# Designing a nanobody against a mycobacterial RNase A-like domain

The target is an RNase A-like domain-containing protein from Mycobacteriaceae: MERHVGQTLEDLSARLETTRLPAASSFDTIDEAAAAVSTTLQRNSQVIDEWLANGAVRYLELDAPFNGGAVLERGSAQAVAGTGARVVLKGDGNGGWLVLTGFPTP

The starting nanobody, numbered sequentially along its chain like the target: QVQLVESGGGLVRTGGSLRLSCAASGSVENINAMKWYRQAPGLQREWIATIWGTGLVRYASSVEGRFTGSRENEETVYLYLNNLEPEDTAVYYCEVFDVEEEGFYWGQGTQVTVSS

The two are predicted to dock like this:
Amino acid sequence: MERHVGQTLEDLSARLETTRLPAASSFDTIDEAAAAVSTTLQRNSQVIDEWLANGAVRYLELDAPFNGGAVLERGSAQAVAGTGARVVLKGDGNGGWLVLTGFPTP
Amino acid sequence: QVQLVESGGGLVRTGGSLRLSCAASGSVENINAMKWYRQAPGLQREWIATIWGTGLVRYASSVEGRFTGSRENEETVYLYLNNLEPEDTAVYYCEVFDVEEEGFYWGQGTQVTVSS
Repeated sequence: MERHVGQTLEDLSARLETTRLPAASSFDTIDEAAAAVSTTLQRNSQVIDEWLANGAVRYLELDAPFNGGAVLERGSAQAVAGTGARVVLKGDGNGGWLVLTGFPTP
Repeated sequence: QVQLVESGGGLVRTGGSLRLSCAASGSVENINAMKWYRQAPGLQREWIATIWGTGLVRYASSVEGRFTGSRENEETVYLYLNNLEPEDTAVYYCEVFDVEEEGFYWGQGTQVTVSS
């Protein structure tokens, strides 16, 4: 989450330069990130329940609508507000889950 | 690195059907969801379906009831396009998210053209 909160345009550009990712993004604040994560979990409760029932293998990627944050696409000079959020879960080994990461999406 | 190859597109008449395929290769251990998007010329990319490793599928309302997603294994999904309309004309893309790199990848896409 630290890589996805409060990042400047310079920070996002540096991430693109050191990776092969098509985009880099960040929420503006921790409160914004927490709200986006909470909403994404609520909207995907059925998917989470089914994944847990199947042993919580690998990671679980979830999406929800979200407007805000900053998304810098590779090749663009400016970041734009995201129109979605992605949250990734991992099993905790005890029948539950934990949030591994979350970030705005274009 | 994850590589994606979409295939199965083509030219069909209104009311026709196609099966699209998406195959992922490379470092696939870090993916679960595989998603279908489409983009028509001059329009924004539109989410179509998400297919999770459990086999659960969700669809955009614009295609629900006409399109069916399925998953053969961890690396391969299909999208069955039925009752196609000219408005379904687009390049169809598959997308995965690489959790380790915290980013997503698309393939080159496969063209679907629906004639009246």

All structures and effects on binding come from computational prediction, not measurement.

1. The first round changes Ala33 to Ser in CDR1, and Thr54 to Ser, Leu56 to Phe and Arg58 to Gln in CDR2. On the target, Ala33 touches Glu61, Thr54 and Leu56 cover helix residues Val47, Glu50 and Asn54, and binder Arg58 hydrogen-bonds to Asn44. The variant is predicted to bind much worse, leaving the starting design as the incumbent. Ser33 bonds to target Glu61, but the new CDR2 residues at most graze the helix, which probably explains the loss.

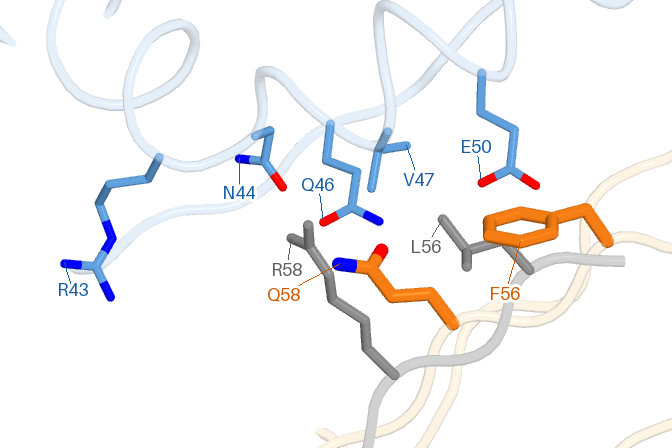
Leu56 to Phe and Arg58 to Gln near target Asn44, Val47 and Glu50, with old side chains gray, new ones orange and target residues blue. The close-ups each come from a single predicted structure, whose polar contacts are dashed; the text counts only contacts that most of the models share.

2. In CDR3, Val99 goes to Gly and Phe104 to His. The valine rests on target Tyr59 and Val88, the phenylalanine on target Pro22 and Pro106. Predicted affinity falls sharply. His104 keeps Pro22 and bonds to target Arg86 but leaves Pro106, while glycine has no side chain to pack. Lost hydrophobic contact is the likely cost.

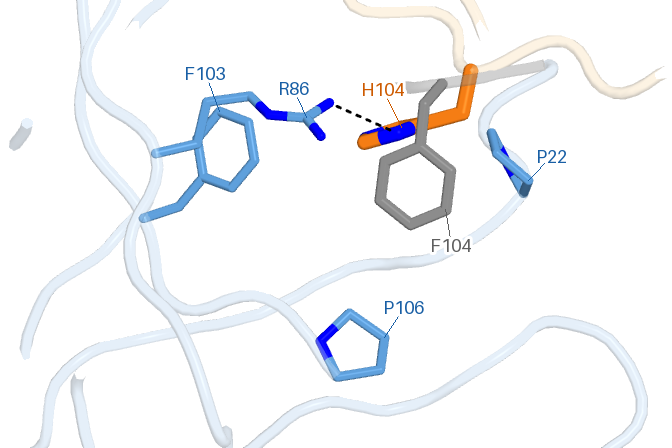
Phe104 to His beside target Pro22, Arg86 and Pro106.

3. The sole replacement is Asn32 to Phe in CDR1. Asn32 lies against target Tyr59 and hydrogen-bonds to its backbone, while its own backbone bonds to target Glu61. The modelled interface deteriorates. The ring reaches target Trp51, Tyr59 and Leu60, but those bonds vanish, along with backbone bonds from binder Val28 and Ala33. Added bulk seems to disturb the loop's fit against the target strand.

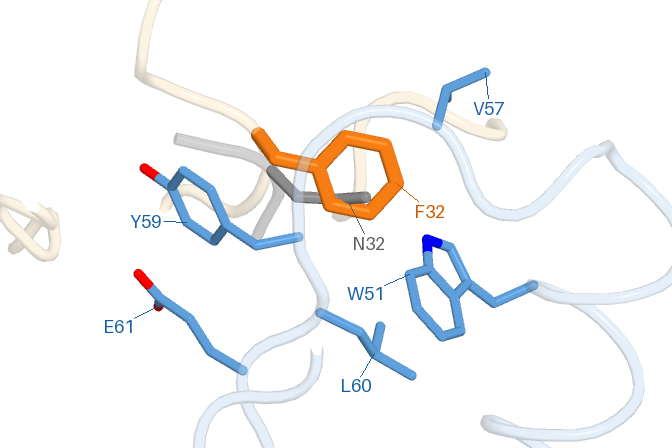
Asn32 to Phe among target Trp51, Tyr59, Leu60 and Glu61.

4. CDR3 takes Val99 to Met and Glu102 to Phe. Val99 contacts target Tyr59 and Val88, while Glu102 hydrogen-bonds to target His4 and lies against Thr101. Together they are predicted to diminish binding greatly. Met99 keeps the valine's partners and adds target Leu100, but Phe102 retains only Thr101. The lost His4 bond is a plausible cause, though CDR1 also sheds backbone bonds.

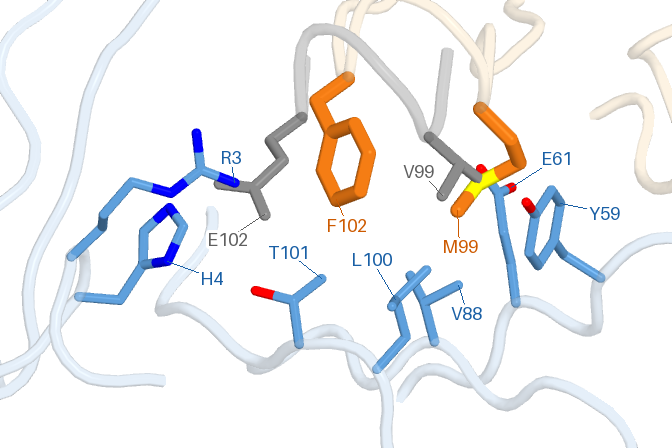
Val99 to Met and Glu102 to Phe near target His4, Tyr59, Val88 and Thr101.

5. This round tries Trp52 to Tyr in CDR2, where the indole covers target Val47 and Leu60 and donates a hydrogen bond to the Glu61 backbone. Predicted affinity drops steeply. Tyrosine keeps the hydrophobic contacts but misses the bond, and binder Thr54 and Leu56 lose part of their hold on the helix. With these neighbours, the smaller ring apparently supports CDR2 less well.

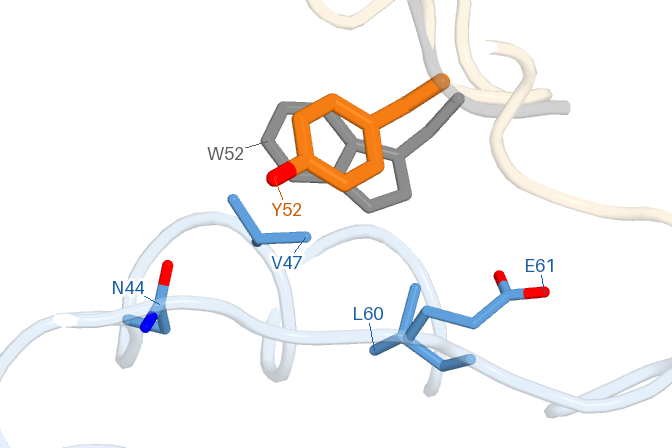
Trp52 to Tyr against target Val47, Leu60 and Glu61.

6. Asn30 to Leu in CDR1 comes with Thr54 to Ser in CDR2. Asn30 leans on target Tyr59, and Thr54 on target Glu50 and Asn54. The pair is predicted to bind worse. Both new side chains only brush the target, and CDR3 loses contact with target Val88 and Pro22, suggesting a generally looser fit.

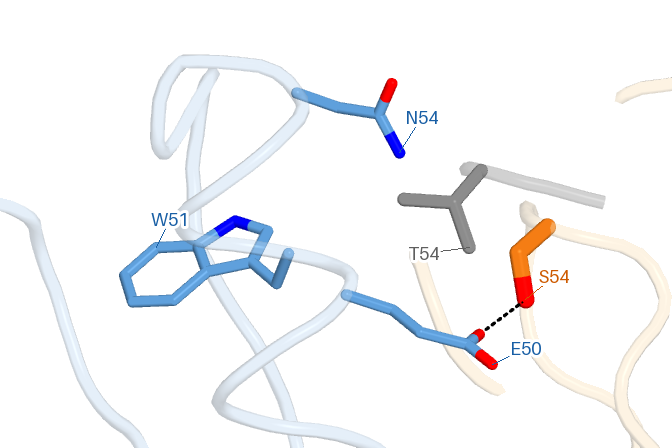
Thr54 to Ser facing target Glu50, Trp51 and Asn54.

7. The replacements are Ala33 to Ser, Trp52 to Tyr, Thr54 to Phe and, in CDR3, Glu100 to Asp. On the target, Ala33 meets Glu61, Trp52 meets Val47, Leu60 and Glu61, and Thr54 meets Glu50 and Asn54; Glu100 has no stable partner. The modelled interface improves, and all four enter the incumbent. Phe54 spreads across target Val47, Glu50, Trp51, Asn54 and Leu60, Ser33 adds a side-chain bond to Glu61, and Asp100 skims target Arg3. Filling the patch between helix and strand may offset Tyr52, which was costly alone, but this round cannot assign credit.

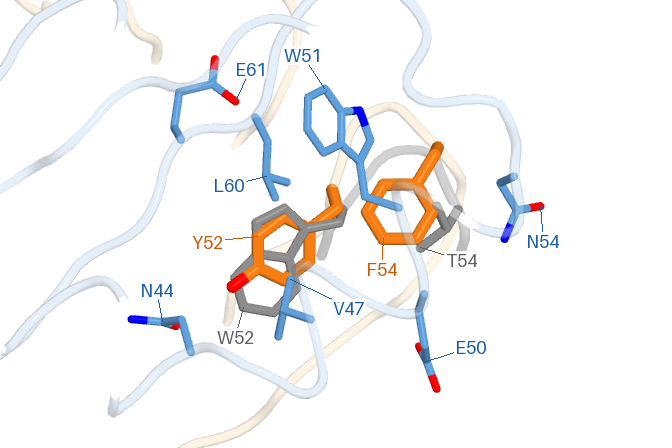
Thr54 to Phe and Trp52 to Tyr over target Val47, Glu50, Trp51, Asn54 and Leu60.

8. Next come Asn30 to Tyr, Tyr52 to Phe, Glu102 to Gln and Phe104 to Tyr. Their present target partners are, respectively, Tyr59; Val47 and Leu60; His4, Arg15 and Thr101; and Phe103 and Pro106. Predicted affinity falls. Phe52 and Tyr104 preserve their contacts, but Tyr30 finds no lasting partner and CDR3 loses its backbone bonds to target Arg15. Either loss could be responsible.

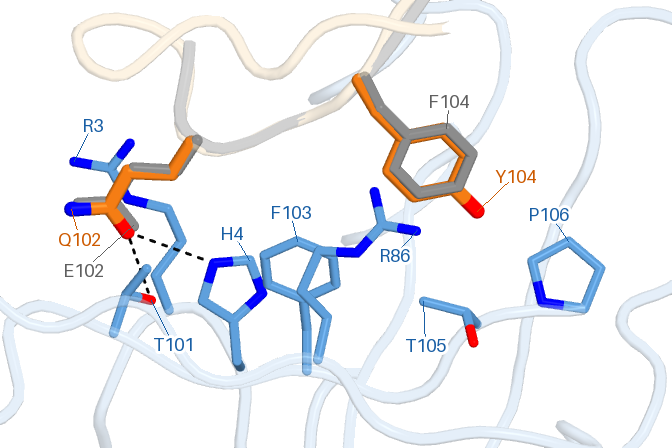
Phe104 to Tyr and Glu102 to Gln near target His4, Thr101, Phe103 and Pro106.

9. This round combines Ile31 to Val and Ser33 to Asp in CDR1 with Phe54 to Val and, in CDR3, Phe97 to Tyr. Ile31 bonds through its backbone to target Arg58, Ser33 bonds to target Glu61, Phe54 fills the helix patch, and Phe97 covers target Glu61, Val88 and Phe103. The modelled interface deteriorates badly. Val31 keeps its bond, but Val54 reaches only target Trp51 and Asn54, and Tyr97 only Val88. Reduced packing probably hurts, as may placing acidic Asp33 by Glu61, although it bonds to that residue's backbone.

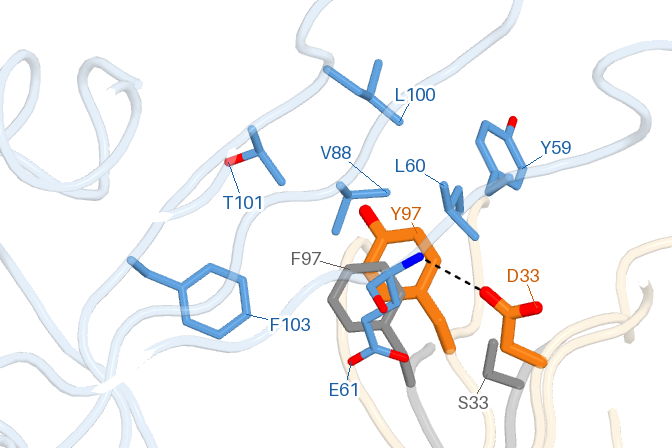
Phe97 to Tyr and Ser33 to Asp around target Glu61, Val88 and Phe103.

10. CDR1 receives Asn30 to Val, Ile31 to Phe and Lys35 to Glu, and CDR2 receives Arg58 to Thr. Asn30 and Ile31 make backbone bonds to target Tyr59 and Arg58, Lys35 pairs with target Asp63 close to Arg86, and binder Arg58 skirts the helix. The result is predicted to bind far worse. Glu35 gains a salt bridge to Arg86 but now faces the like charge of Asp63. Positions 30, 31 and 58 largely disengage, so the charge reversal need not be the main cause.

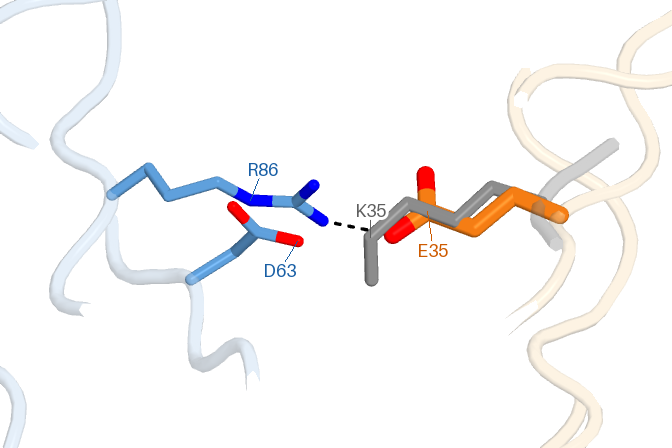
Lys35 to Glu beside target Asp63 and Arg86.

11. Asn30 to Asp is paired with Val99 to Pro. Both old residues contact target Tyr59, Asn30 through its backbone. The combination is predicted to diminish binding. Pro99 stays on Tyr59 and Asp30 forms a salt bridge with target Arg58, but binder Ile31 loses its backbone bond there and Asn32 leaves target Glu61. The new charge pair may come at the expense of CDR1's alignment.

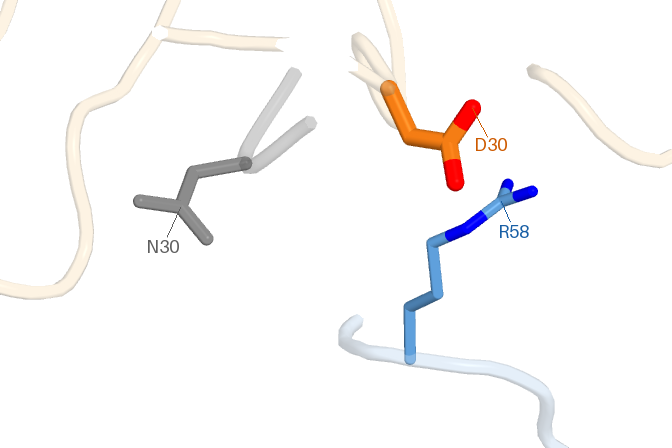
Asn30 to Asp by target Arg58, with the old binder laid onto the new pose.

12. Here the replacements are Asn32 to Asp, Val99 to Tyr, Asp100 to Glu and Phe104 to Asn. On the target, Asn32 bonds to Tyr59 and Glu61, Val99 touches Tyr59, Asp100 grazes Arg3, and Phe104 rests on Phe103 and Pro106. Predicted affinity is essentially unchanged, and the incumbent stays. Asp32 pairs with target Arg58, Tyr99 bonds to Glu61 and reaches Val88, and Asn104 bonds to Arg86. These gains seem to balance the bonds lost from binder Asn30, Asn32 and Ser33.

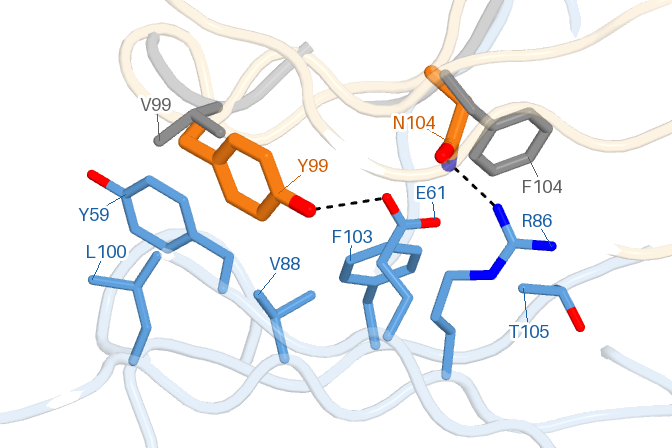
Phe104 to Asn and Val99 to Tyr near target Tyr59, Glu61, Arg86 and Val88.

13. Phe54 to Ser is tested alone, at the ring spanning target Val47, Glu50, Trp51, Asn54 and Leu60. Predicted affinity falls a long way. Serine makes only glancing contact with Glu50 and Asn54, and CDR1 loses bonds too. This isolates position 54 and suggests that a large hydrophobic side chain there anchors the design.

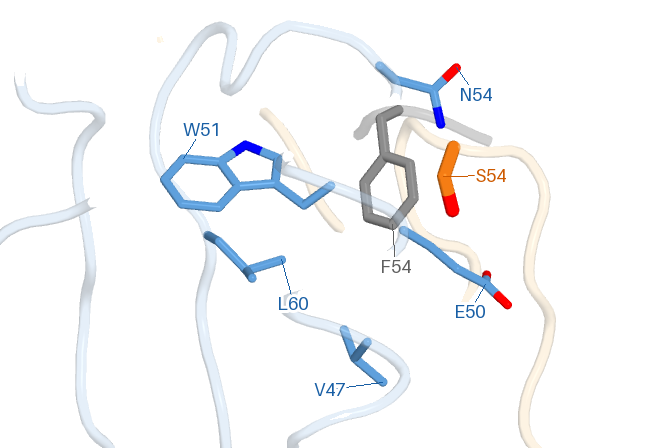
Phe54 to Ser opposite target Val47, Glu50, Trp51, Asn54 and Leu60.

14. The binder's Arg58 goes to Tyr, and Phe97 to Thr. The arginine only skims target Gln46, Val47 and Glu50, while Phe97 lies on target Glu61, Val88 and Phe103. The pair is predicted to boost binding and is carried forward. Tyr58 settles on Val47, and Thr97 contacts Glu61 and hydrogen-bonds to target Arg86. Binder Asn30 now pairs backbone to backbone with target Tyr59. A small hydroxyl side chain may suit the charged strand residues, though either replacement could drive the gain.

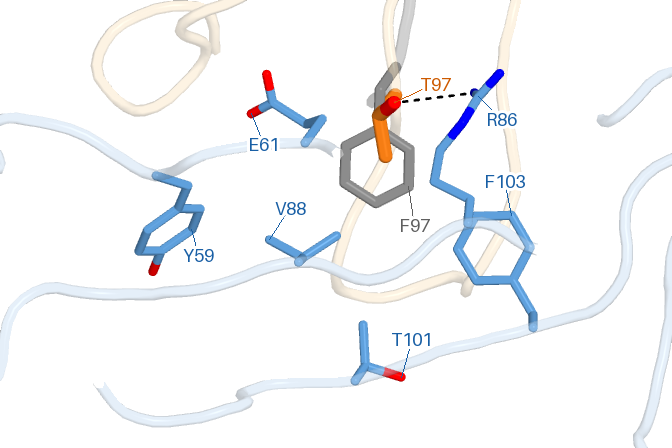
Phe97 to Thr near target Glu61, Arg86 and Phe103.

15. Ile31 to Arg accompanies Tyr58 to Thr. Ile31's backbone bonds to target Arg58, and Tyr58 sits on target Val47. This variant is predicted to bind worse. Arg31 loses the bond and hardly touches the target, perhaps repelled by its arginine, while Thr58 appears too short to reach the helix.

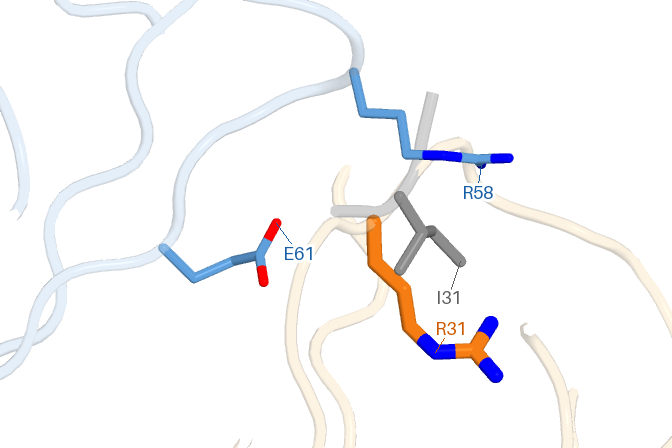
Ile31 to Arg near target Arg58 and Glu61.

16. The single replacement is Glu101 to Asp in CDR3. The glutamate lies against target Thr19 and Leu21, with a backbone bond to Arg15. Predicted affinity rises, making this the incumbent. Asp101 keeps only Leu21, while binder Gln1 gains contact with target Arg20. The shorter side chain may sit more comfortably against this loop, but the contacts do not really explain the improvement.

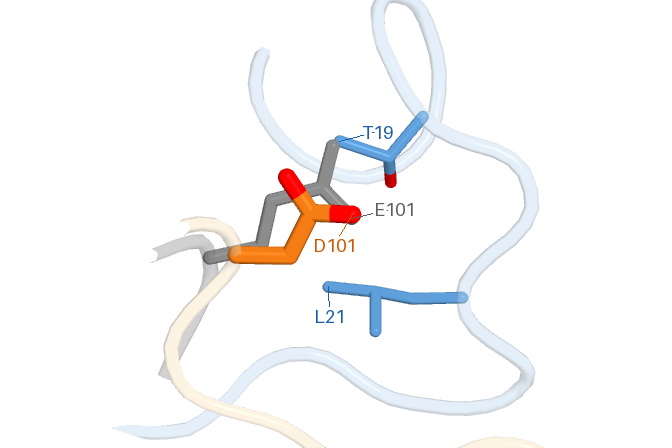
Glu101 to Asp beside target Thr19 and Leu21.

17. This round makes Ile31 to Trp and Val99 to Asp. Ile31 holds target Arg58 through its backbone, and Val99 contacts target Tyr59 and Val88. The modelled interface deteriorates. Trp31 preserves the bond, whereas Asp99 leaves Val88 and sits near the like charge of target Glu61, making it the likelier culprit.

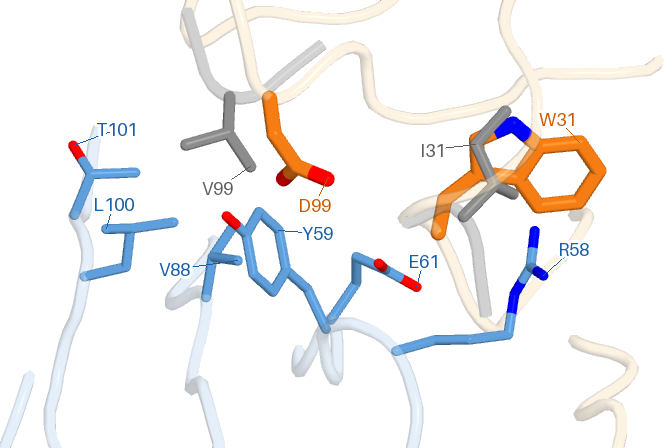
Val99 to Asp and Ile31 to Trp near target Arg58, Tyr59, Glu61 and Val88.

18. CDR2 takes Phe54 to Asp and Leu56 to Ala, and CDR3 takes Glu95 to Gln and Phe104 to Tyr. Phe54 and Leu56 cover the target helix, Glu95 forms a salt bridge with target Arg86, and Phe104 rests on target Pro22 and Pro106. The set is predicted to diminish binding severely. Tyr104 keeps both prolines and Gln95 still hydrogen-bonds to Arg86, but CDR2 positions 54 and 56 leave the helix, with Asp54 pairing with target Arg58. Losing the aromatic anchor probably dominates.

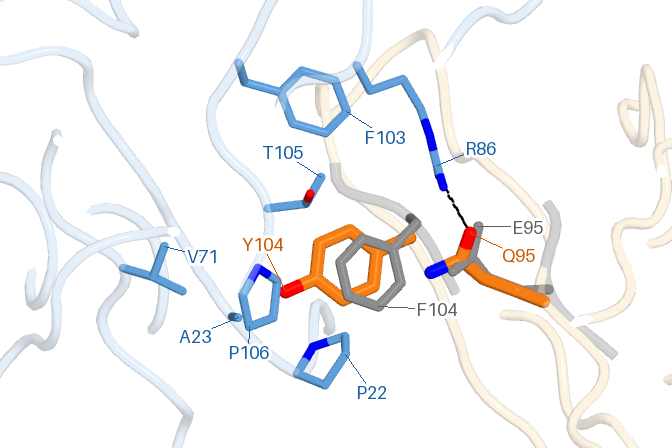
Phe104 to Tyr and Glu95 to Gln near target Pro22, Arg86 and Pro106.

The best design comes from round 16. It carries Ser33, Tyr52, Phe54, Tyr58, Thr97, Asp100 and Asp101, has a confidently modelled interface, and is predicted to bind far better than the start.

Its sequence is: QVQLVESGGGLVRTGGSLRLSCAASGSVENINSMKWYRQAPGLQREWIATIYGFGLVYYASSVEGRFTGSRENEETVYLYLNNLEPEDTAVYYCEVTDVDDEGFYWGQGTQVTVSS

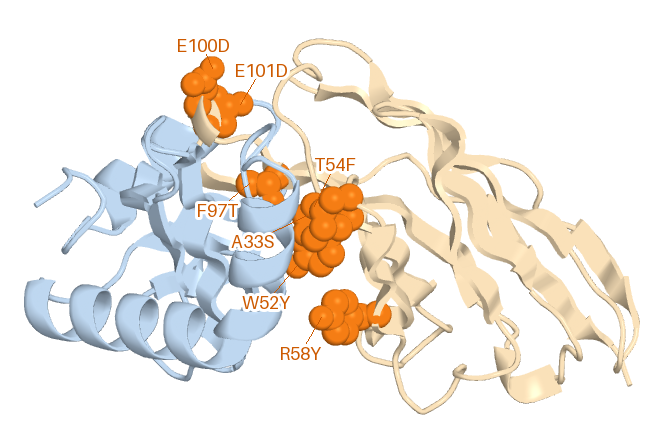
The final complex, with the target pale blue, the binder pale orange and side chains that differ from the start as orange spheres.

For this target, the predictions most clearly favor a large aromatic at binder position 54, against target Trp51 and Leu60, with rings at 52 and 58 covering Val47. They favor a CDR1 whose backbone bonds along target Arg58 to Glu61, with compact polar residues at 30, 32 and 33. The best design also pairs Lys35 with target Asp63, and Glu95 and Thr97 with target Arg86. Further along CDR3, it uses hydrophobic Val99 on target Tyr59 and Val88, the shorter acid at 101, Glu102 bonded to target His4, and Phe104 on the prolines. Most of these preferences rest on combined replacements and so are tentative.

The predictions argue against shrinking position 54, putting a bulky ring at 32 or placing acids next to target Glu61. New salt bridges to target Arg58 bring no predicted gain in variants that also give up packing or backbone bonds.